Redesigning a minibinder against a Streptomyces ANTAR protein

The target is an ANTAR domain-containing protein from Streptomyces, and the sequence used may cover only one domain of it.

Target sequence: MGNTEDFIPRSAAEVGGGGTSELERLERENAQLRQAMVSRPVIDQARGMIMALGSCGPGEAWEVLREVSQSSNIKLRLVAVHLVATATGHRPPEVIRRALARSLHVRKLGKE

The binding site is a surface of helices and adjoining loops that mixes hydrophobic and charged side chains. Facing it is a helical minibinder of 75 residues.

Starting binder: MSAEEELIAQAEENAAKNREVFEKLMAKLPPGALAAALADDDGDDELYYQLRTYYYMNSFKGEALRRFISWLLSA

The two are predicted to dock like this:
């Protein structure tokens, strides 16, 4: 049965029951990622996150982002979007996590 | 004690060190330089990139930092 009544409320996201269906979650996550992509400072935010972990300056944080972008085959701004999105609970693709962990390890960033 | 707790403590120590660098940089700049850098967030001025990056690093703490580290350490 093709049920179009899912849109009878003004918006399924605003009035929908329960709010955690997989479709609603994916739609929220997509909207959040799209909003982050239009954010002008997202690269600066991602560099700041790397500086906090790595005890490095802005230049080295940039190089880490470049390495993650190249090894994951994901554009650098989108890598930054994914990293910043972790702050609100999103989980980036595993290829990004592996690339970041490797880059920090190779550069000896985050060692105590 | 845990790897997550160790990375959080390290990040807080890094932030303190970087805050000292940031304050020295700000002391050499005219009033309003940070506000100008934040307002020009799509510009390519290297100084403004540095100011914004330090600003956001100093703001990255608490639950946001914990979520990032938790994700990074996940298998």
């Amino acid at each position: 049965m093709g049920n179009t009544e899912d849109f009878i409320p003004r918006s399924a996201a605003e009035v929908g029951g329960g709010g955690t269906s997989e479709l609603e979650r994916l739609e929220r996550e997509n909207a959040q990622l799209r909003q982050a992509m239009v954010s002008r400072p997202v690269i600066d935010q991602a560099r700041g996150m790397i500086m906090a972990l790595g005890s490095c300056g802005p230049g080295e944080a940039w190089e880490v982002l470049r390495e993650v972008s190249q090894s994951s085959n994901i554009k650098l701004r989108l890598v930054a979007v994914h990293l910043v999105a972790t702050a609100t609970g999103h989980r980036p693709p595993e290829v990004i996590r592996r690339a970041l962990a490797r880059s920090l390890h190779v550069r000896k960033l985050g060692k105590e | 004690m845990s790897a997550e707790e160790e990375l959080i403590a390290q990040a807080e120590e890094n932030a303190a060190k970087n805050r000292e660098v940031f304050e020295k940089l700000m002391a050499k700049l005219p009033p309003g330089a940070l506000a100008a850098a934040l307002a020009d967030d799509d510009g390519d001025d290297e100084l403004y990139y540095q100011l914004r990056t330090y600003y956001y690093m100093n703001s990255f703490k608490g639950e946001a930092l914990r979520r990032f580290i938790s994700w990074l350490l996940s298998a």

All structures and all changes in binding described here are computed, not measured. Each candidate is built on the best design so far, called the template, and compared with it. Substitutions are always in the binder.

1. For alanine 15 to isoleucine, the model expects binding to rise. Ala15, in the binder's first helix, has no steady contact, whereas the longer isoleucine reaches the target's Ala52. This added hydrophobic contact probably outweighs the losses elsewhere, which include the salt bridge from binder Asp42 to target Arg40. The candidate becomes the template.

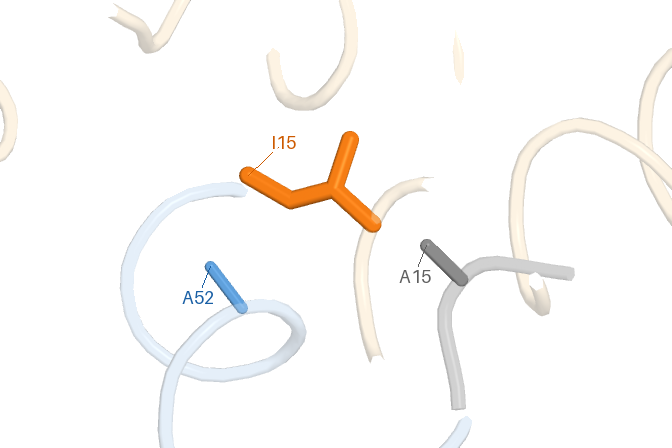
Alanine 15 to isoleucine beside target Ala52, with the old side chain in gray, the new one in orange and target residues in blue. The close-ups each come from a single predicted structure, whose polar contacts are dashed; some don't hold up in repeat predictions, and the text doesn't count them.

2. Leucine 7 to isoleucine with phenylalanine 68 to tyrosine appears, in the predictions, to compromise binding. Position 7 only grazes target Leu53 either way. Phe68, in the fourth helix, nestles among the target's Met49, Leu53, Thr86 and Leu100. Tyrosine adds a hydrogen bond to the Met49 backbone but loses Thr86 and Leu100. A hydroxyl may suit this greasy pocket poorly, though neither substitution is tested alone. The template stays.

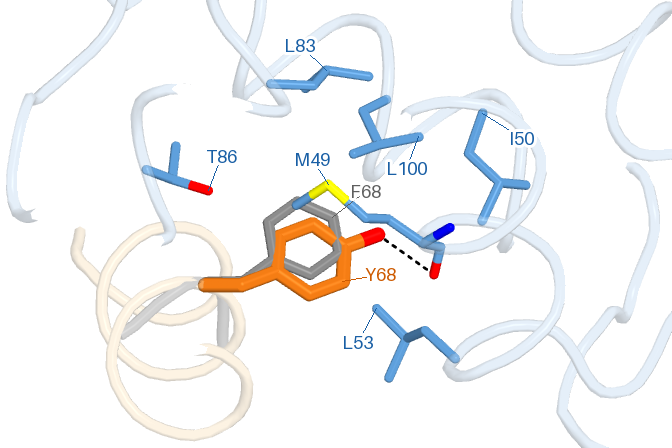
Phenylalanine 68 to tyrosine, with target Met49, Leu53, Thr86 and Leu100.

3. Swapping serine 59 to tyrosine and arginine 67 to phenylalanine is predicted to leave a weaker binder. Ser59 brushes target Asp6, and tyrosine finds no steady partner. Arg67 donates a hydrogen bond to the backbone of target Ala87, while phenylalanine can only lie against Ala87, Thr88 and Gly89. Losing that bond is a plausible cost, but position 59 may contribute too. Neither substitution is kept.

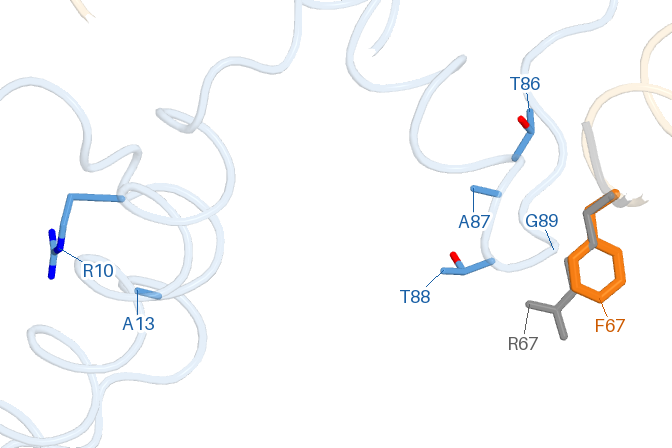
Arginine 67 to phenylalanine near target Ala87, Thr88 and Gly89.

4. Our calculations indicate that glutamine 50 to isoleucine with serine 59 to proline strongly disfavors complex formation. Gln50, in the third helix, rests on target Pro58, and neither new residue holds a target contact. Proline lacks a backbone amide hydrogen and may distort the end of this helix. That would fit the loss of contacts from binder Arg52 to target Asp44 and from binder Met57 to target Met51, although the two effects cannot be separated. The template is unchanged.

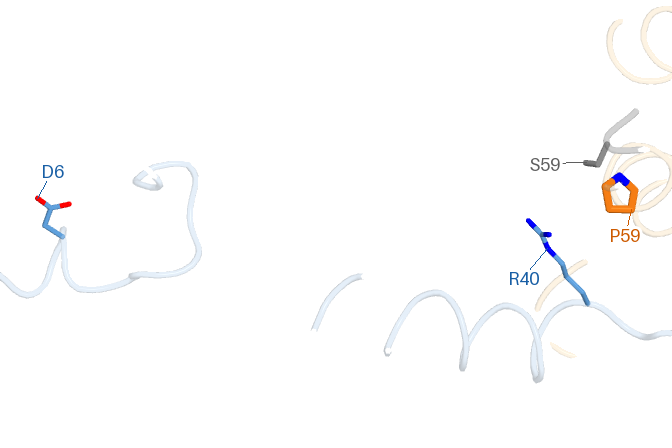
Serine 59 to proline, with target Asp6 and Arg40.

5. For isoleucine 69 to arginine, the model expects binding to fall sharply. Both side chains touch target Leu53 from the fourth helix, so the local contacts explain little. Placing a charge beside a hydrophobic residue may be costly, or isoleucine may support the binder's own fold. Elsewhere, new hydrogen bonds form, but binder Asn18 loses its bond to the backbone of target Cys56. Isoleucine stays.

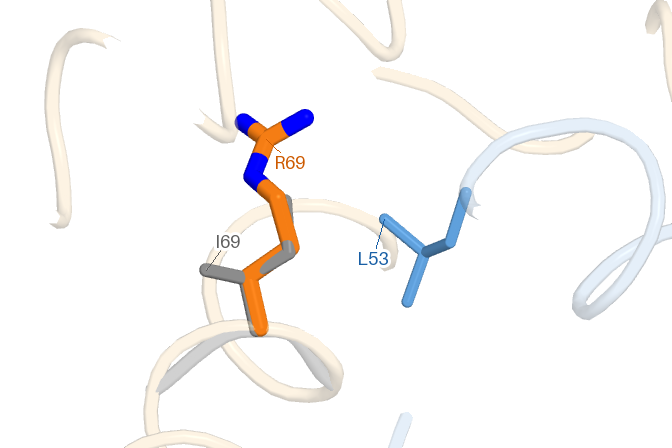
Isoleucine 69 to arginine next to target Leu53.

6. Glutamate 6 to isoleucine with serine 59 to glutamine appears to boost predicted binding. Position 6 has no steady target contact before or after, and position 59 gives up its faint touch on target Asp6. The visible gain lies elsewhere, in a hydrogen bond from binder Asn14 to target Ser55. That bond also appears in candidates 4 and 5, so the contacts do not really account for the result. Both substitutions enter the template.

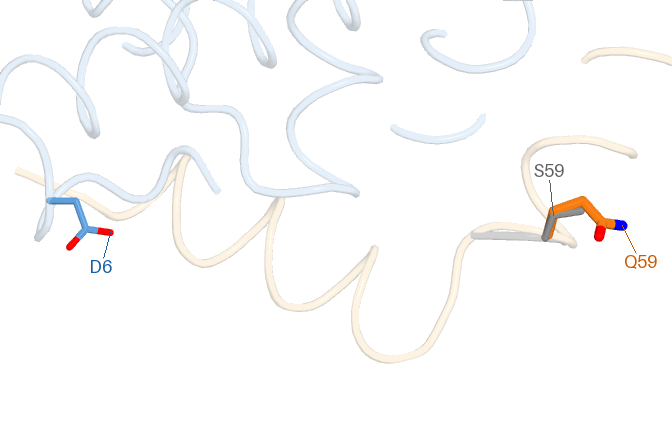
Serine 59 to glutamine, with target Asp6.

7. Swapping alanine 11 to tryptophan and leucine 72 to tyrosine is expected to give a much weaker binder. Ala11 only skims target Ala52, while tryptophan spreads over Met49, Ala52 and Leu53. Tyr72 retains leucine's contacts with target Leu53, Leu100 and Ala101 but loses its backbone hydrogen bond to Arg97. Binder Asn18 also lets go of target Met51 and Cys56, suggesting that the added bulk displaces neighboring parts of the interface. The template stands.

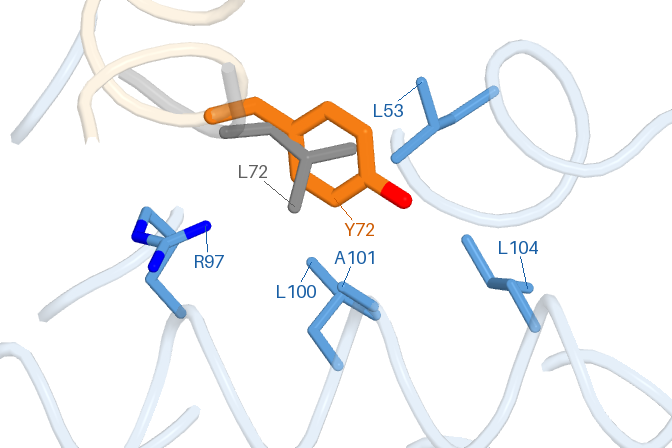
Leucine 72 to tyrosine among target Leu53, Arg97, Leu100 and Ala101.

8. Our calculations indicate that lysine 17 to arginine is about neutral toward complex formation. Lys17, in the first helix, has no steady partner, while arginine forms a hydrogen bond with target Ser55. An exposed bond competes with water and restrains a flexible side chain, which may be why it adds so little. The template keeps lysine.

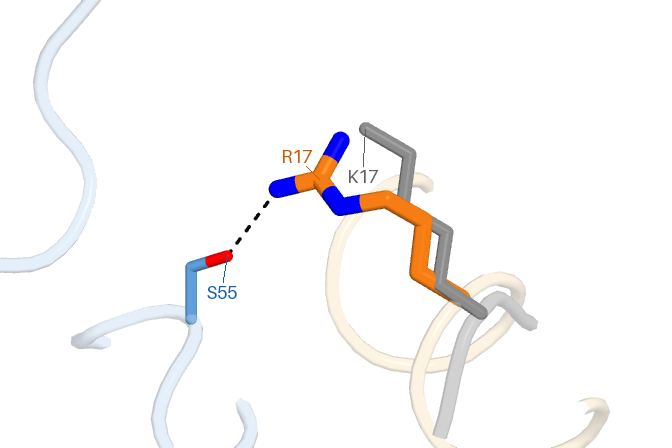
Lysine 17 to arginine beside target Ser55.

9. For leucine 7 to aspartate with leucine 72 to phenylalanine, the model expects binding to fall. Aspartate drops Leu7's light contact with target Gly110 and Lys111. Phe72 keeps the hydrophobic partners of leucine and adds target Leu104, but like tyrosine it loses the backbone bond to Arg97. Binder Phe68 also slips off target Leu100. A ring at position 72 may crowd this patch, though both rings come with a second substitution. Both leucines stay.

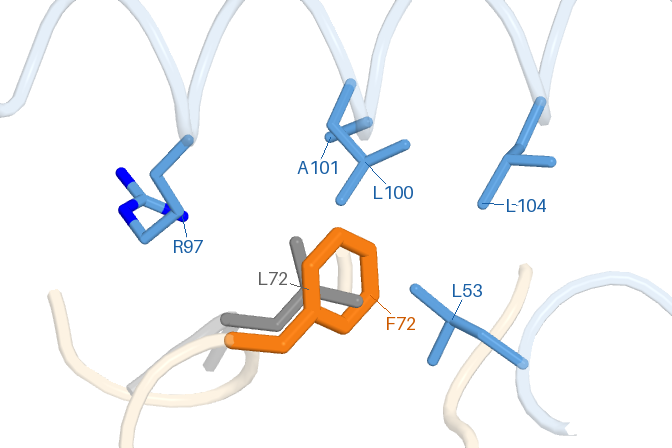
Leucine 72 to phenylalanine, with target Leu53, Arg97, Leu100, Ala101 and Leu104.

10. Glutamine 10 to asparagine with methionine 57 to glutamine appears, by calculation, to compromise binding severely. Asn10 still grazes target Ala52 but no longer reaches the target's tail. Met57, in the third helix, lies across target Gly48 and Met51. Glutamine trades Met51 for Ala52, and its polar amide probably suits this nonpolar surface less well. Binder Asn18 again parts from target Met51 and Cys56. The candidate is set aside.

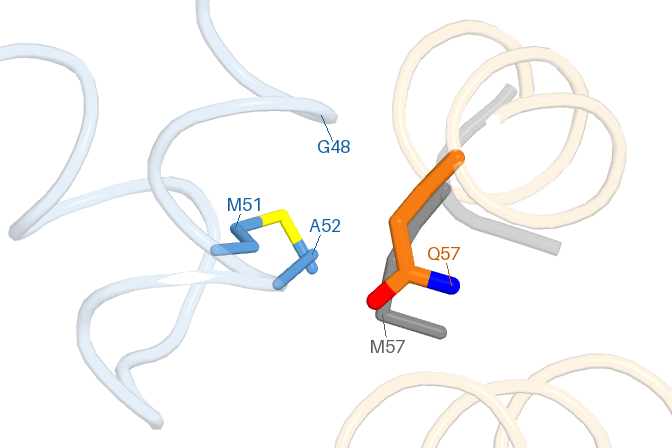
Methionine 57 to glutamine against target Gly48, Met51 and Ala52.

11. Swapping alanine 11 to glutamate and methionine 57 to valine is predicted to leave a far weaker binder. Glu11 meets target Ala52 and Leu53 and forms a hydrogen bond to the Leu53 backbone, but brings a charge into hydrophobic surroundings. Val57 still touches target Gly48 and Met51, yet is shorter and less comfortable in a helix. Either could unsettle the fit, as binder Asn18 loses its target contacts and binder Gln50 leaves target Pro58. The template is retained.

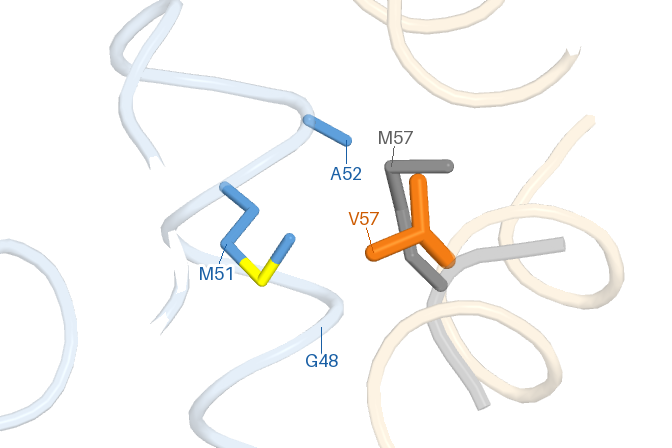
Methionine 57 to valine, with target Gly48, Met51 and Ala52.

12. Our calculations indicate that methionine 57 to serine disfavors complex formation. Serine stays against target Gly48 and forms a hydrogen bond to its backbone, but cannot reach Met51. With this position now tested alone, methionine's long, flexible, nonpolar chain looks valuable. All three replacements coincide with binder Asn18 leaving target Met51 and Cys56, so Met57 may also help seat the first helix. Methionine stays.

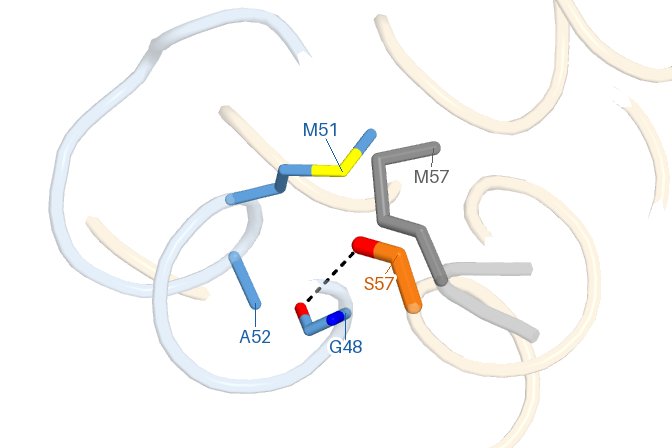
Methionine 57 to serine, with target Gly48, Met51 and Ala52.

13. For asparagine 18 to lysine with alanine 64 to threonine, the model expects binding to drop. Lys18 preserves asparagine's contact with target Met51 and its bond to the Cys56 backbone, and adds backbone bonds to Met51 and Gly54. Position 64 rests on target Ala87 either way. However, binder Asn14 loses its hold on target Ala52 and Ser55 in part, including the Ser55 hydrogen bond. Lysine may gain at its neighbor's expense, though a cost from threonine is not excluded. Neither is carried forward.

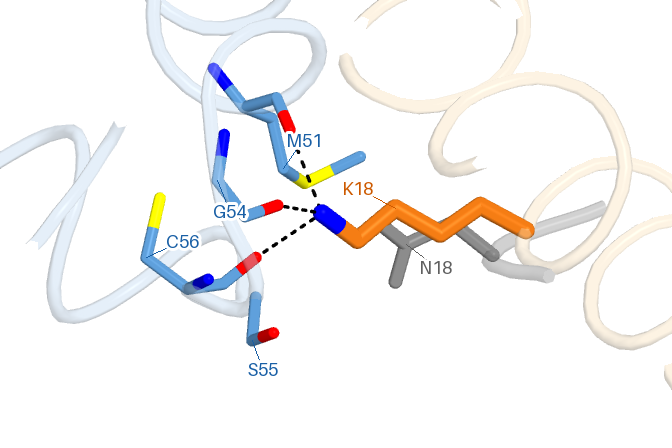
Asparagine 18 to lysine, with target Met51, Gly54, Ser55 and Cys56.

14. Leucine 7 to isoleucine with tyrosine 56 to lysine appears to cut predicted binding heavily. Position 7 remains peripheral, shifting its light touch from the target's tail to Leu53. Tyr56, in the third helix, covers target Pro41, Asp44 and Gln45. Lysine exchanges Pro41 for Phe7 and makes no salt bridge with Asp44. The lost stacking of a ring on proline is a likely cost, although Ile7 is never tested alone. The template holds.

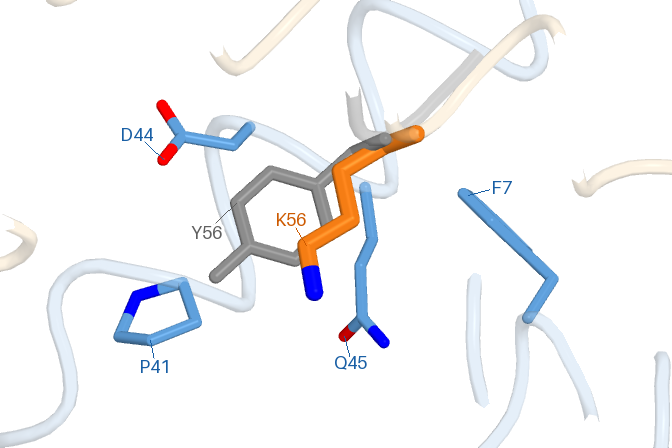
Tyrosine 56 to lysine near target Phe7, Pro41, Asp44 and Gln45.

15. Swapping arginine 67 to asparagine is expected to leave an about equally good binder. Asparagine preserves the hydrogen bond to the backbone of target Ala87 and also leans on that residue, while binder Asp42 regains its salt bridge with target Arg40. Taken with candidate 3, this suggests that position 67 needs a hydrogen bond donor more than a positive charge. The template keeps arginine.

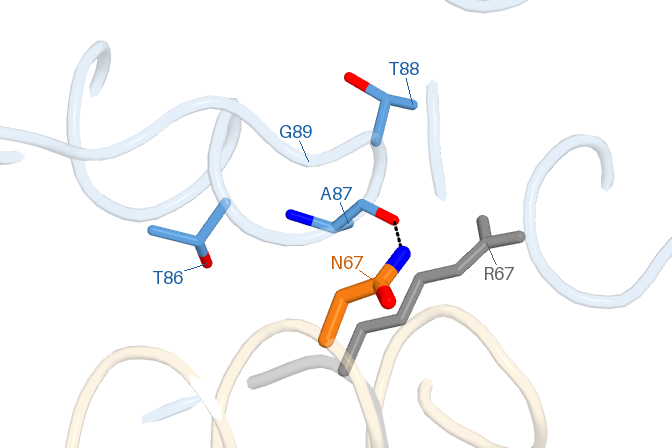
Arginine 67 to asparagine beside target Thr86, Ala87, Thr88 and Gly89.

16. Our calculations indicate that tyrosine 49 to arginine with asparagine 58 to leucine favors complex formation. Tyr49 lies against target Arg47 and forms a hydrogen bond with it, whereas arginine merely brushes Asp44 and Arg47. Position 58 has no steady target contact in either form. Binder Glu46, however, gains a salt bridge with target Arg47. Removing tyrosine may free Arg47 for this pairing, and leucine may steady the third helix, but neither can be credited alone. Both are kept.

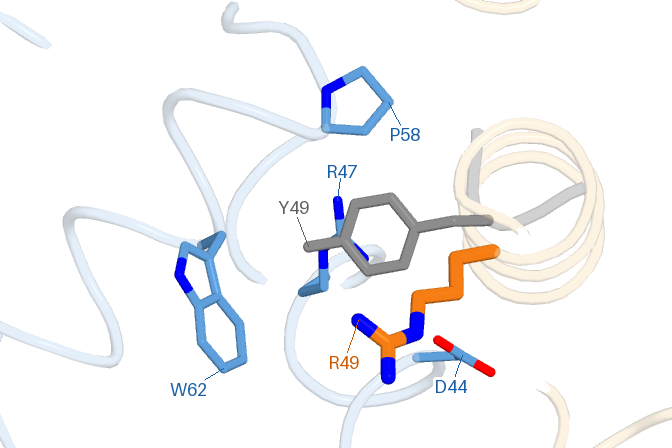
Tyrosine 49 to arginine, with target Asp44, Arg47, Pro58 and Trp62.

Candidate 16 is the best design overall. It carries Ile6, Ile15, Arg49, Leu58 and Gln59, and is predicted to bind far better than the starting design, with a confidently modelled interface.

Final binder: MSAEEILIAQAEENIAKNREVFEKLMAKLPPGALAAALADDDGDDELYRQLRTYYYMLQFKGEALRRFISWLLSA

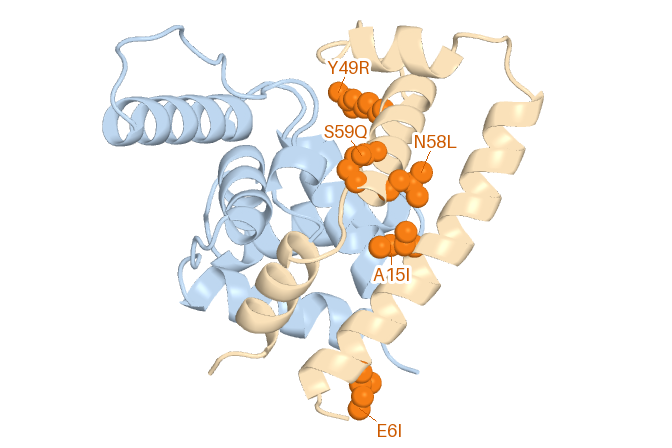
The final complex, with the target in pale blue, the binder in pale orange and the side chains that differ from the start as orange spheres.

For this target, the predictions favor a closely fitted hydrophobic center. Binder Ile15 covers target Ala52, Met57 spans Gly48 and Met51, and Phe60 meets Met49 and Ala52. In the binder's fourth helix, Phe68, Trp71 and Leu72 fill the surface around target Leu53, Thr86 and Leu100, with the unvaried Trp71 reaching Arg91 through Arg97. Aromatic binder residues Tyr54 and Tyr56 rest on target Pro58 and Pro41, respectively.

Around that center, the favored designs keep well-placed polar groups. Binder Asn14 and Asn18 bond to the target from Ala52 to Cys56, and a donor at binder position 67 meets the target's Ala87 backbone. Binder Glu46 and Arg52 pair with target Arg47 and Asp44.

The predictions argue most directly against serine at binder position 57 and arginine at 69. Paired substitutions also counsel against bulk or charge at 11, proline at 59, a hydroxyl at 68, rings at 72, and replacing Asn18 or Tyr56. An extra hydrogen bond is no guarantee of better predicted binding, especially when neighboring contacts are lost along the way.